# Interface edits in a minibinder against a bacterial nucleotidyltransferase

The target was a nucleotidyltransferase from the Terrabacteria group, possibly a single domain of the full protein. Its binding site was a largely helical surface with an adjoining loop.

Target sequence: MERLQQRILSATRALKTLDEVLRLEDKSVIQRDAAIQRFEYTFEAVWKTAKLFLFENEGIDIGSPKGVMRSLREVGILNEDETQRALQMVDDRNRTSHTYNEDIAEQIYARLPEYYQILNKINGCLSPSEFKSDNM

Starting minibinder, 68 residues: DFIEETKKLVRKLVKESGVEFTEEEIEYIIKLLTDLFEKTGDEELAREFNDESSERMVERIKKRKLNQ

Computed backbone of the complex, before any changes:
Amino acid sequence: MERLQQRILSATRALKTLDEVLRLEDKSVIQRDAAIQRFEYTFEAVWKTAKLFLFENEGIDIGSPKGVMRSLREVGILNEDETQRALQMVDDRNRTSHTYNEDIAEQIYARLPEYYQILNKINGCLSPSEFKSDNM
Amino acid sequence: DFIEETKKLVRKLVKESGVEFTEEEIEYIIKLLTDLFEKTGDEELAREFNDESSERMVERIKKRKLNQ
């Protein structure tokens, strides 16, 4: 099984865990903490899968999440608006170290549905068979 | 074993933190950290996040305890 395909499947499973917690109606602090933690590892799974995709398919070797998001724009996976939202997501990913602060935790939590959609789109575009729409 | 390594890492970080954690808090941290491996089955991916995530989670719970 190819390394990229395995990472795409793992990122898909991580995305599912994030989606599931975001659908819960009970909005306790424990559930918020779980949602933020699932965002943290789902973000890591997706951006590192995208990094591997860019290296293997485009010859682009990038060491930062923001660099990866900008490169996804350059290769046509993200449009300009999606890229700006992805860059905001990277900033919020870095801010998760401050979610001991309740206001910061609530701000990030409120944006997680949007971030799920962005991460889900990125991961869905990394499959070789699903990536034909970019004018092969 | 990834799970046992994670348990050892968390307890090491908790000890180094200078703050007393309950067993319930330690188990909470361990469960959150091992959730990626259990949901994905991808040990390499889980190990890739583990050190940074372990440090962040221990520090987050420590700061939350001190702010309450």

All structures and binding outcomes described here were predicted by computation, not measured.

Binder helix 2 initially lay against target Arg13, Thr17 and the stretch from Ile30 to Tyr41. Helix 3 reached from target Lys48, across Tyr41, to the loop residues Thr99 and Tyr100. A script chose the edits, and each mutant was made from and compared with the working design, the best binder up to that point.

## Helix 2 and the arginines of helix 3

The first mutant combined p.Glu27Met and p.Leu33His. Binder Glu27 had no stable target contact, and Leu33 only grazed target Gln37. Affinity was estimated to be close to that of the working design, which was retained. The mutant could not be placed reliably on the target, so its contacts were unknown.

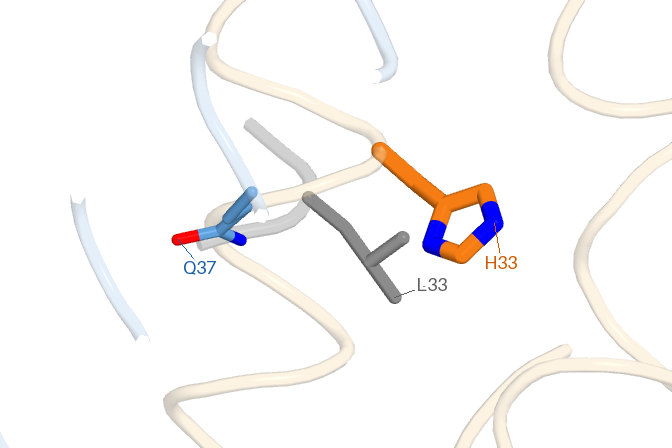
The p.Leu33His edit near target Gln37, with the old side chain in gray, the new one in orange and the target in blue. Only one of the repeated predictions is pictured each time, with dashes for its possible hydrogen bonds; only those that persist from model to model count as bonds in the text.

The next edits were p.Thr40Tyr and p.Arg56Gln. Binder Thr40 rested against target Arg13, while Arg56 lay near the similarly charged target Arg93. Predicted affinity stayed about the same, and neither edit was kept. Tyr40 contacted target Arg13, Lys16 and Thr17 and hydrogen-bonded to Glu20, while Gln56 brushed target Glu40. Binder Lys39 gained a salt bridge to target Glu20, but Arg60 lost its packing against target Thr99. The added contacts brought no evident net benefit.

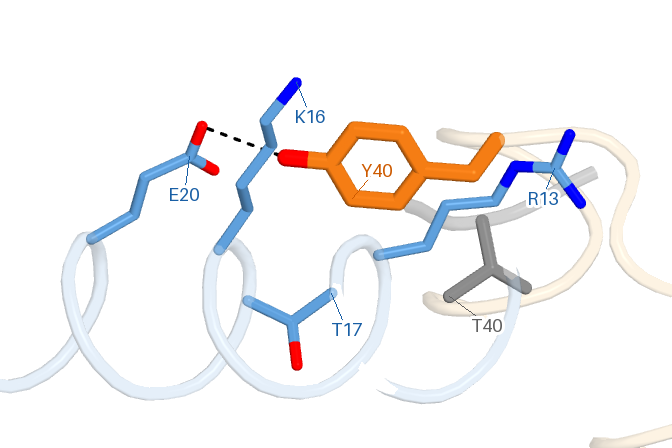
The p.Thr40Tyr edit with target Arg13, Lys16, Thr17 and Glu20, the old binder overlaid on the new pose.

The edits p.Leu33Lys and p.Leu36Arg replaced two leucines, the first at the edge of target Gln37 and the second against target Tyr41. Predicted binding was impaired, and the mutant was discarded. No dependable pose emerged. Added positive charge may have been unwelcome near a target surface bearing Arg13 and Arg38.

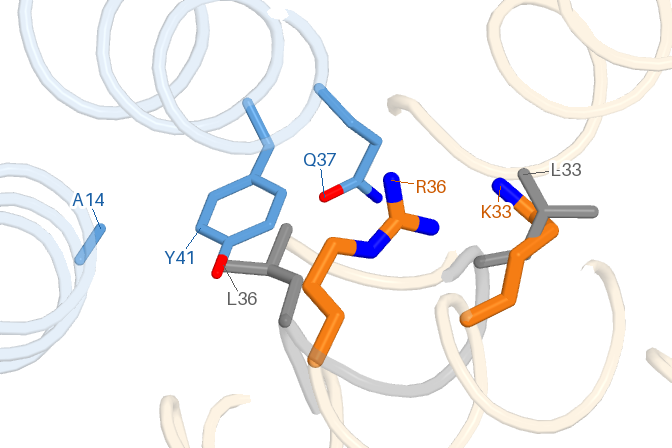
The p.Leu36Arg and p.Leu33Lys edits, overlaid on the earlier pose, with target Ala14, Gln37 and Tyr41.

Another mutant paired p.Asp35Trp with p.Arg60Leu. Binder Asp35 formed a salt bridge with target Arg38, and Arg60 formed one with target Glu40 while also contacting Thr99 and Tyr100. The mutant was predicted to engage the target about as strongly as the working design did, and was not adopted. In a shifted pose, Trp35 met target Val21 and Leu24, and Leu60 met target Asp33 and Tyr100. New packing may have offset the lost salt bridges.

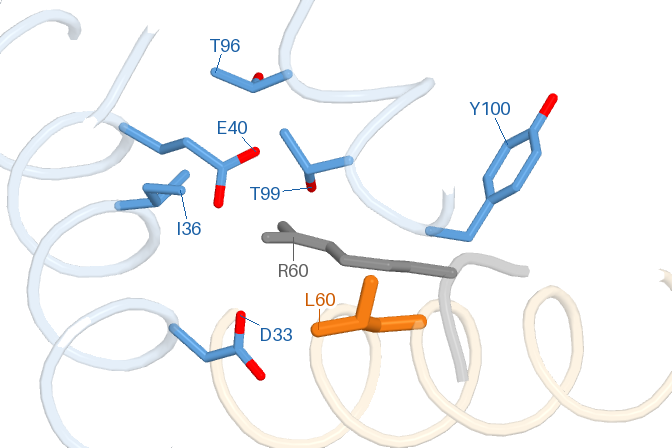
The p.Arg60Leu edit among target Asp33, Glu40, Thr99 and Tyr100.

The edits p.Leu36Ala and p.Leu45Pro altered one leucine lying against target Tyr41 and another that skimmed target Ser10 and Ala45. Computed affinity registered as roughly flat, and the working design stood. Proline tends to disrupt helices, and the mutant's placement was uncertain, so this was weak evidence that either leucine was dispensable.

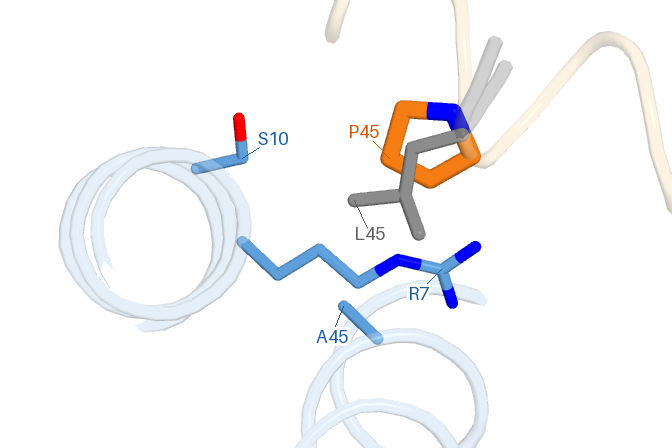
The p.Leu45Pro edit, overlaid on the earlier pose, with target Arg7, Ser10 and Ala45.

Helix 2 then received p.Tyr28Gly, p.Leu32Met and p.Thr40Gln. Binder Tyr28 contacted target Ile30 and Asp33, Leu32 met target Ala34 and Gln37, and Thr40 met target Arg13. With these edits, modelled binding came out about equal to that of the working design, and none was retained. The pose was too uncertain for contacts to explain the result.

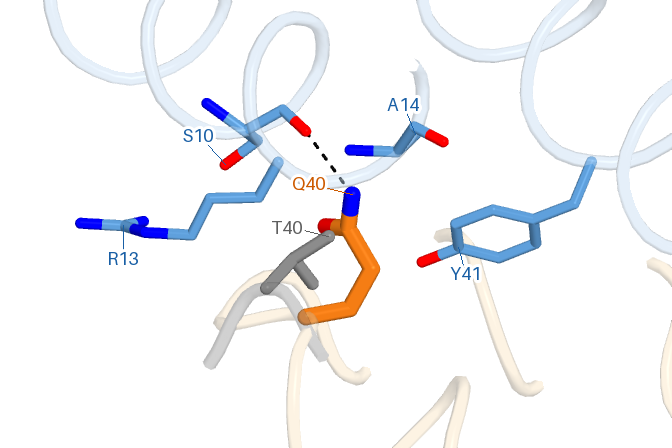
The p.Thr40Gln edit with target Ser10, Arg13, Ala14 and Tyr41.

## The surfaces around target Arg93 and Tyr41

The adjacent edits p.Arg56Asp and p.Met57Leu fell in helix 3, where Arg56 sat near target Arg93 and Met57 lightly touched target Gln37. Affinity was estimated to be far higher than that of the working design, and both edits were carried forward. Asp56 packed against target Ser97, Leu57 remained marginal, and binder Phe49 gained contacts with target Gln37 and Glu40. Charge reversal near target Arg93 plausibly helped. However, the earlier mutant with neutral Gln56 had shown no gain, so relief of repulsion seemed an incomplete explanation, and Leu57 may have contributed.

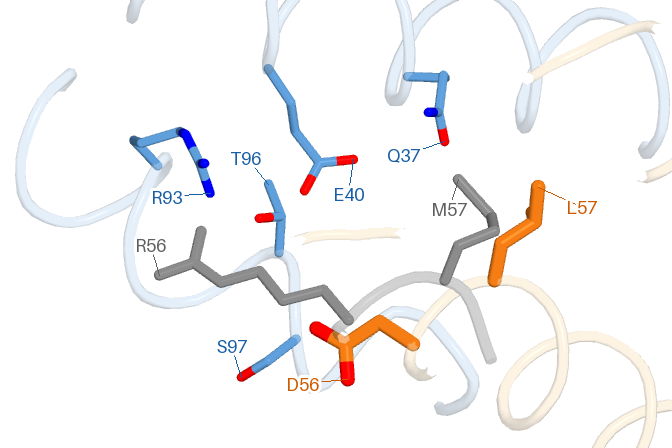
The p.Arg56Asp and p.Met57Leu edits with target Gln37, Glu40, Arg93 and Ser97.

The following mutant carried p.Leu32Trp and p.Thr40Asp. Binder Leu32 rested on target Ala34, while Thr40 lay against target Arg13 and Ala14, with a backbone hydrogen bond to the former. Predicted affinity fell sharply, and both edits were dropped. No reliable pose was obtained. Tryptophan may have been too bulky, or aspartate too costly to shield from water.

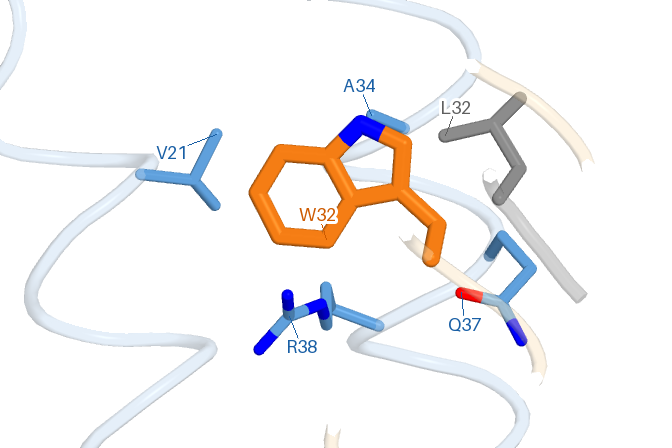
The p.Leu32Trp edit with target Val21, Ala34, Gln37 and Arg38.

The edits p.Leu32Val and p.Phe49Ala changed the leucine on target Ala34 and the ring spanning target Gln37, Glu40 and Tyr41. Modelled binding was severely impaired, and the working design was retained. The binder shifted, with Val32 meeting target Ile30 and Ala34, and Ala49 reaching only target Tyr41. Loss of the broad aromatic surface was a likely cause, although its effect could not be separated from that of valine, which suits helices less well than leucine.

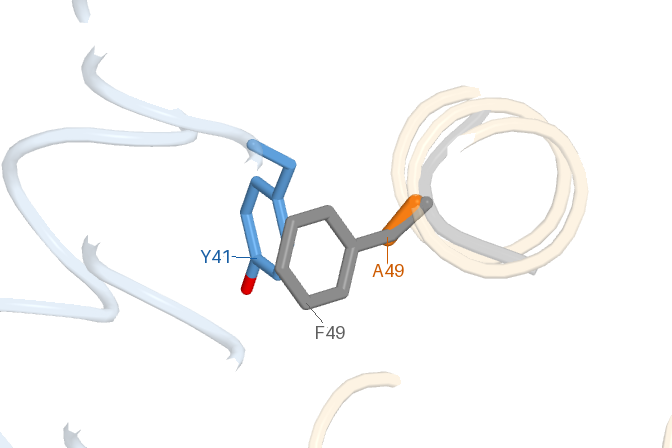
The p.Phe49Ala edit beside target Tyr41, the old binder overlaid on the new pose.

Next came p.Ala46Met and p.Lys63Gln. Binder Ala46 made no persistent target contact, and Lys63 lay against target Tyr100. The mutant was predicted to engage the target far more strongly than the working design did, and replaced it. Met46 reached target Tyr41, and Gln63 preserved the Tyr100 contact. Binder Ser53 gained a hydrogen bond to target Gln37, and Arg60 a salt bridge to target Asp33. The long, nonpolar methionine probably filled space beside the Tyr41 ring, though neither edit was tested alone.

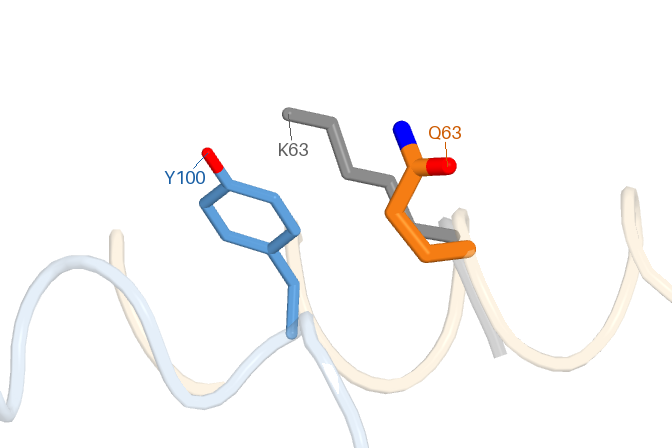
The p.Lys63Gln edit beside target Tyr100.

## The surface around target Asp33 and Gln37

The edits p.Glu52Asp and p.Arg60Glu were made together. Binder Glu52 formed a salt bridge with target Arg93 while lying near Glu40; binder Arg60 paired with target Asp33 and contacted Thr99 and Tyr100. Computed affinity registered a decline, and the edits were set aside. The shorter Asp52 had no lasting contact, and Glu60 faced the like charge of target Asp33 without holding the loop. Both lost reach and repulsion could have contributed.

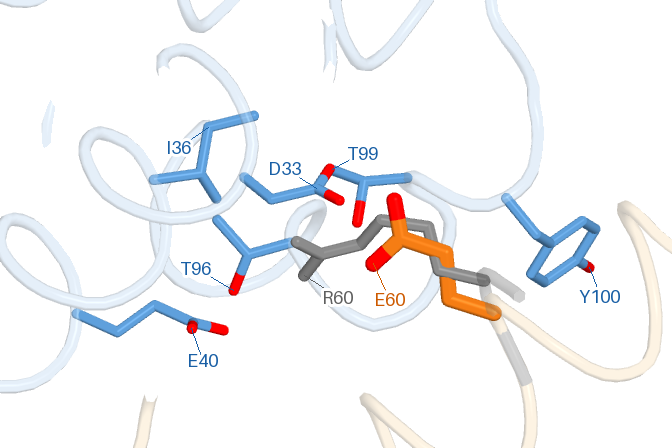
The p.Arg60Glu edit among target Asp33, Glu40, Thr99 and Tyr100.

The edits p.Leu33Tyr and p.Leu57Glu replaced two leucines that each just reached target Gln37. With this pair, predicted binding came out far weaker than for the working design, which was kept. Tyr33 packed against target Gln37, but Glu57 approached target Asp33, and binder Glu52 lost its salt bridge to target Arg93. As in the preceding mutant, a carboxylate near target Asp33 was a plausible liability.

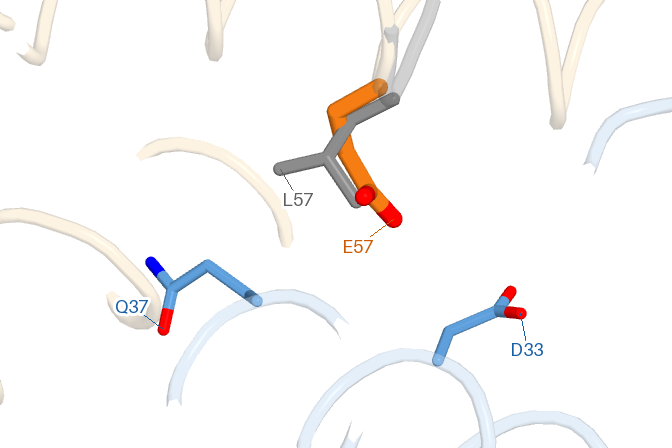
The p.Leu57Glu edit with target Asp33 and Gln37.

A triple mutant introduced p.Tyr28Trp, p.Leu33His and p.Gln63His. Binder Tyr28 contacted target Ile30 and Asp33, hydrogen-bonding to the latter; Leu33 grazed target Gln37, and Gln63 lay against target Tyr100. Affinity was estimated to be higher than that of the working design, and all three edits were adopted. The new residues kept the same partners, although Trp28 lacked the hydrogen bond. Binder Leu32 gained a backbone hydrogen bond to target Arg38, while hydrogen bonds to target Ser10 and Arg13 disappeared. The new rings may have packed better, but the contacts did not single out a cause.

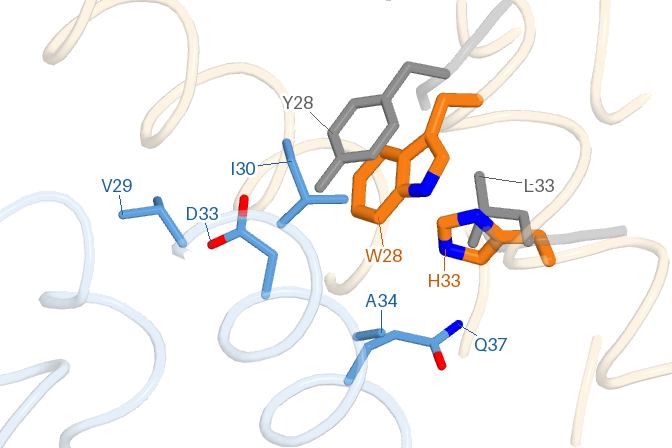
The p.Tyr28Trp and p.Leu33His edits with target Ile30, Asp33, Ala34 and Gln37.

## The packing around target Tyr41 and its flanks

The edits p.Leu36Asn, p.Met46Leu and p.Glu52Gln spanned both helices. Binder Leu36 contacted target Thr17, Arg38 and Tyr41, Met46 also met Tyr41, and Glu52 paired with target Arg93. Predicted affinity went down, and the mutant was discarded. Asn36 and Leu46 touched only target Tyr41, and Gln52 had no stable partner. Reduced nonpolar packing at binder position 36 and loss of the salt bridge were both credible causes.

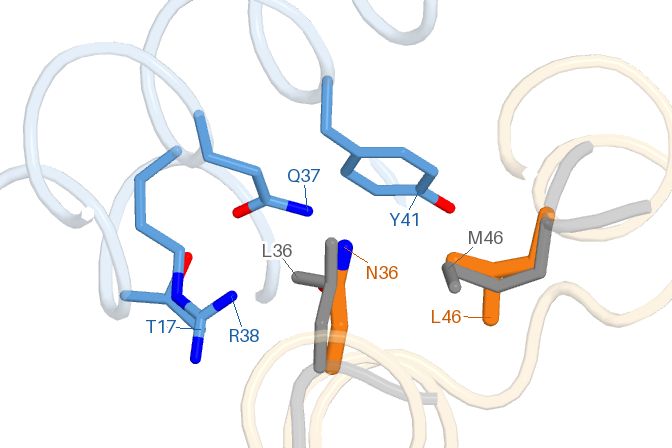
The p.Leu36Asn and p.Met46Leu edits with target Thr17, Gln37, Arg38 and Tyr41.

Another mutant combined p.Leu36Ala, p.Leu45Gly and p.Asp56Glu. Binder Leu36 had the same three partners, Leu45 now covered target Tyr41, Glu44 and Ala45, and Asp56 lay near target Glu40. Modelled binding was greatly impaired, and no edit was kept. Ala36 and Gly45 scarcely reached the target, while Glu56 remained near the same negative charge. Lost packing and glycine's flexibility were likely factors. The earlier neutral result at positions 36 and 45 had come from a different background, in which Leu45 made little contact.

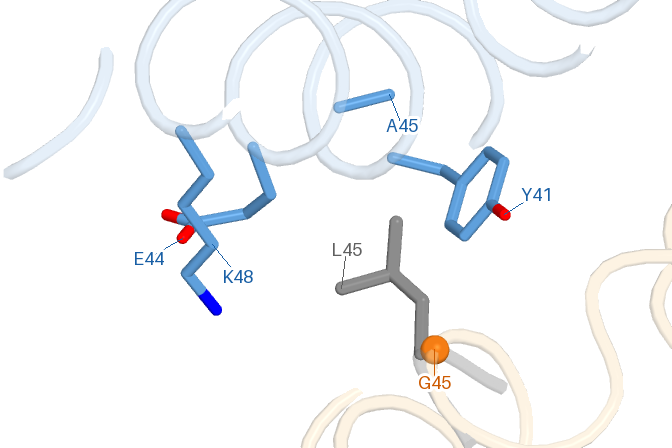
The p.Leu45Gly edit with target Tyr41, Glu44, Ala45 and Lys48.

The edits p.Lys39Gln and p.Arg60Gln neutralized two charges. Binder Lys39 touched target Thr17 and paired with Glu20, close to the like charge of Arg38. Binder Arg60 bridged target Asp33 and Glu40 and contacted Ile36, Thr99 and Tyr100. The mutant was predicted to engage the target about as strongly as the working design did, and was not adopted. Gln39 still met target Thr17, and Gln60 kept a hydrogen bond to target Thr99 and packing against Tyr100. These contacts, perhaps with less repulsion from target Arg38, apparently sufficed without the salt bridges.

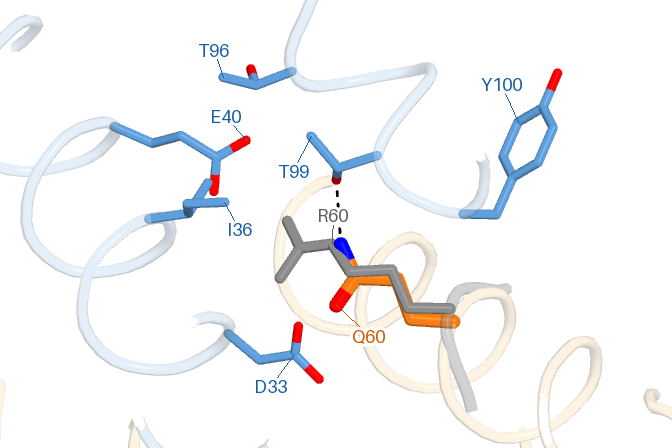
The p.Arg60Gln edit among target Asp33, Glu40, Thr99 and Tyr100.

The edits p.Trp28Tyr, p.His33Leu and p.Met46Ala restored three starting residues. Binder Trp28 lay against target Ile30 and Asp33, His33 brushed target Gln37, and Met46 contacted target Tyr41. Computed affinity registered a large drop, and the working design stood. Tyr28 recovered its hydrogen bond to target Asp33 and Leu33 stayed peripheral, but Ala46 hardly reached target Tyr41. The result was consistent with a packing role for Met46, without isolating it.

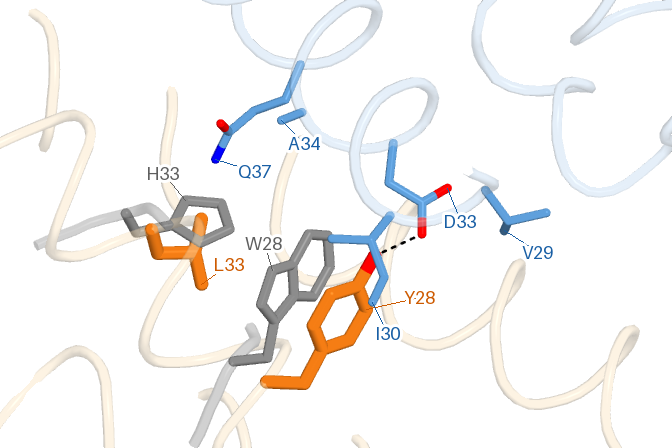
The p.Trp28Tyr and p.His33Leu edits with target Ile30, Asp33, Ala34 and Gln37.

## The whole interface

The best design carried p.Tyr28Trp, p.Leu33His, p.Ala46Met, p.Arg56Asp, p.Met57Leu and p.Lys63His relative to the start. Its predicted binding was far stronger than that of the starting binder, and its interface was modelled with confidence.

Final sequence: DFIEETKKLVRKLVKESGVEFTEEEIEWIIKLHTDLFEKTGDEELMREFNDESSEDLVERIKHRKLNQ

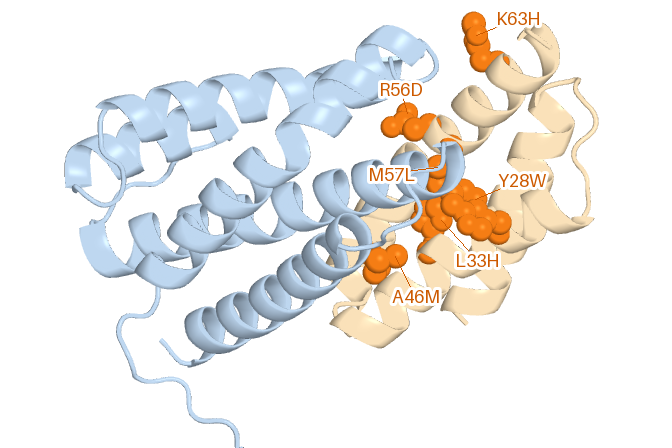
The final complex, with the target in pale blue, the binder in pale orange and side chains that differ from the start as orange spheres.

The predictions favored a nonpolar cluster around target Tyr41, supplied by binder Leu36, Leu45, Met46 and Phe49. On helix 2, they favored an aromatic residue at position 28 against target Ile30, leucine at 32 against target Ala34, and an uncharged residue at 40. On helix 3, the preferred design had a glutamate at 52 long enough to reach target Arg93, aspartate at 56, leucine at 57 and histidine at 63 against target Tyr100. Either arginine or glutamine at binder position 60 held the target loop.

The predictions generally disfavored shrinking the central cluster or making it polar, placing tryptophan or valine at binder position 32, and losing the salt bridge to target Arg93. They also disfavored acidic residues at binder positions 57 and 60, near target Asp33. Because every mutant carried several edits, these single-position preferences remained inferences.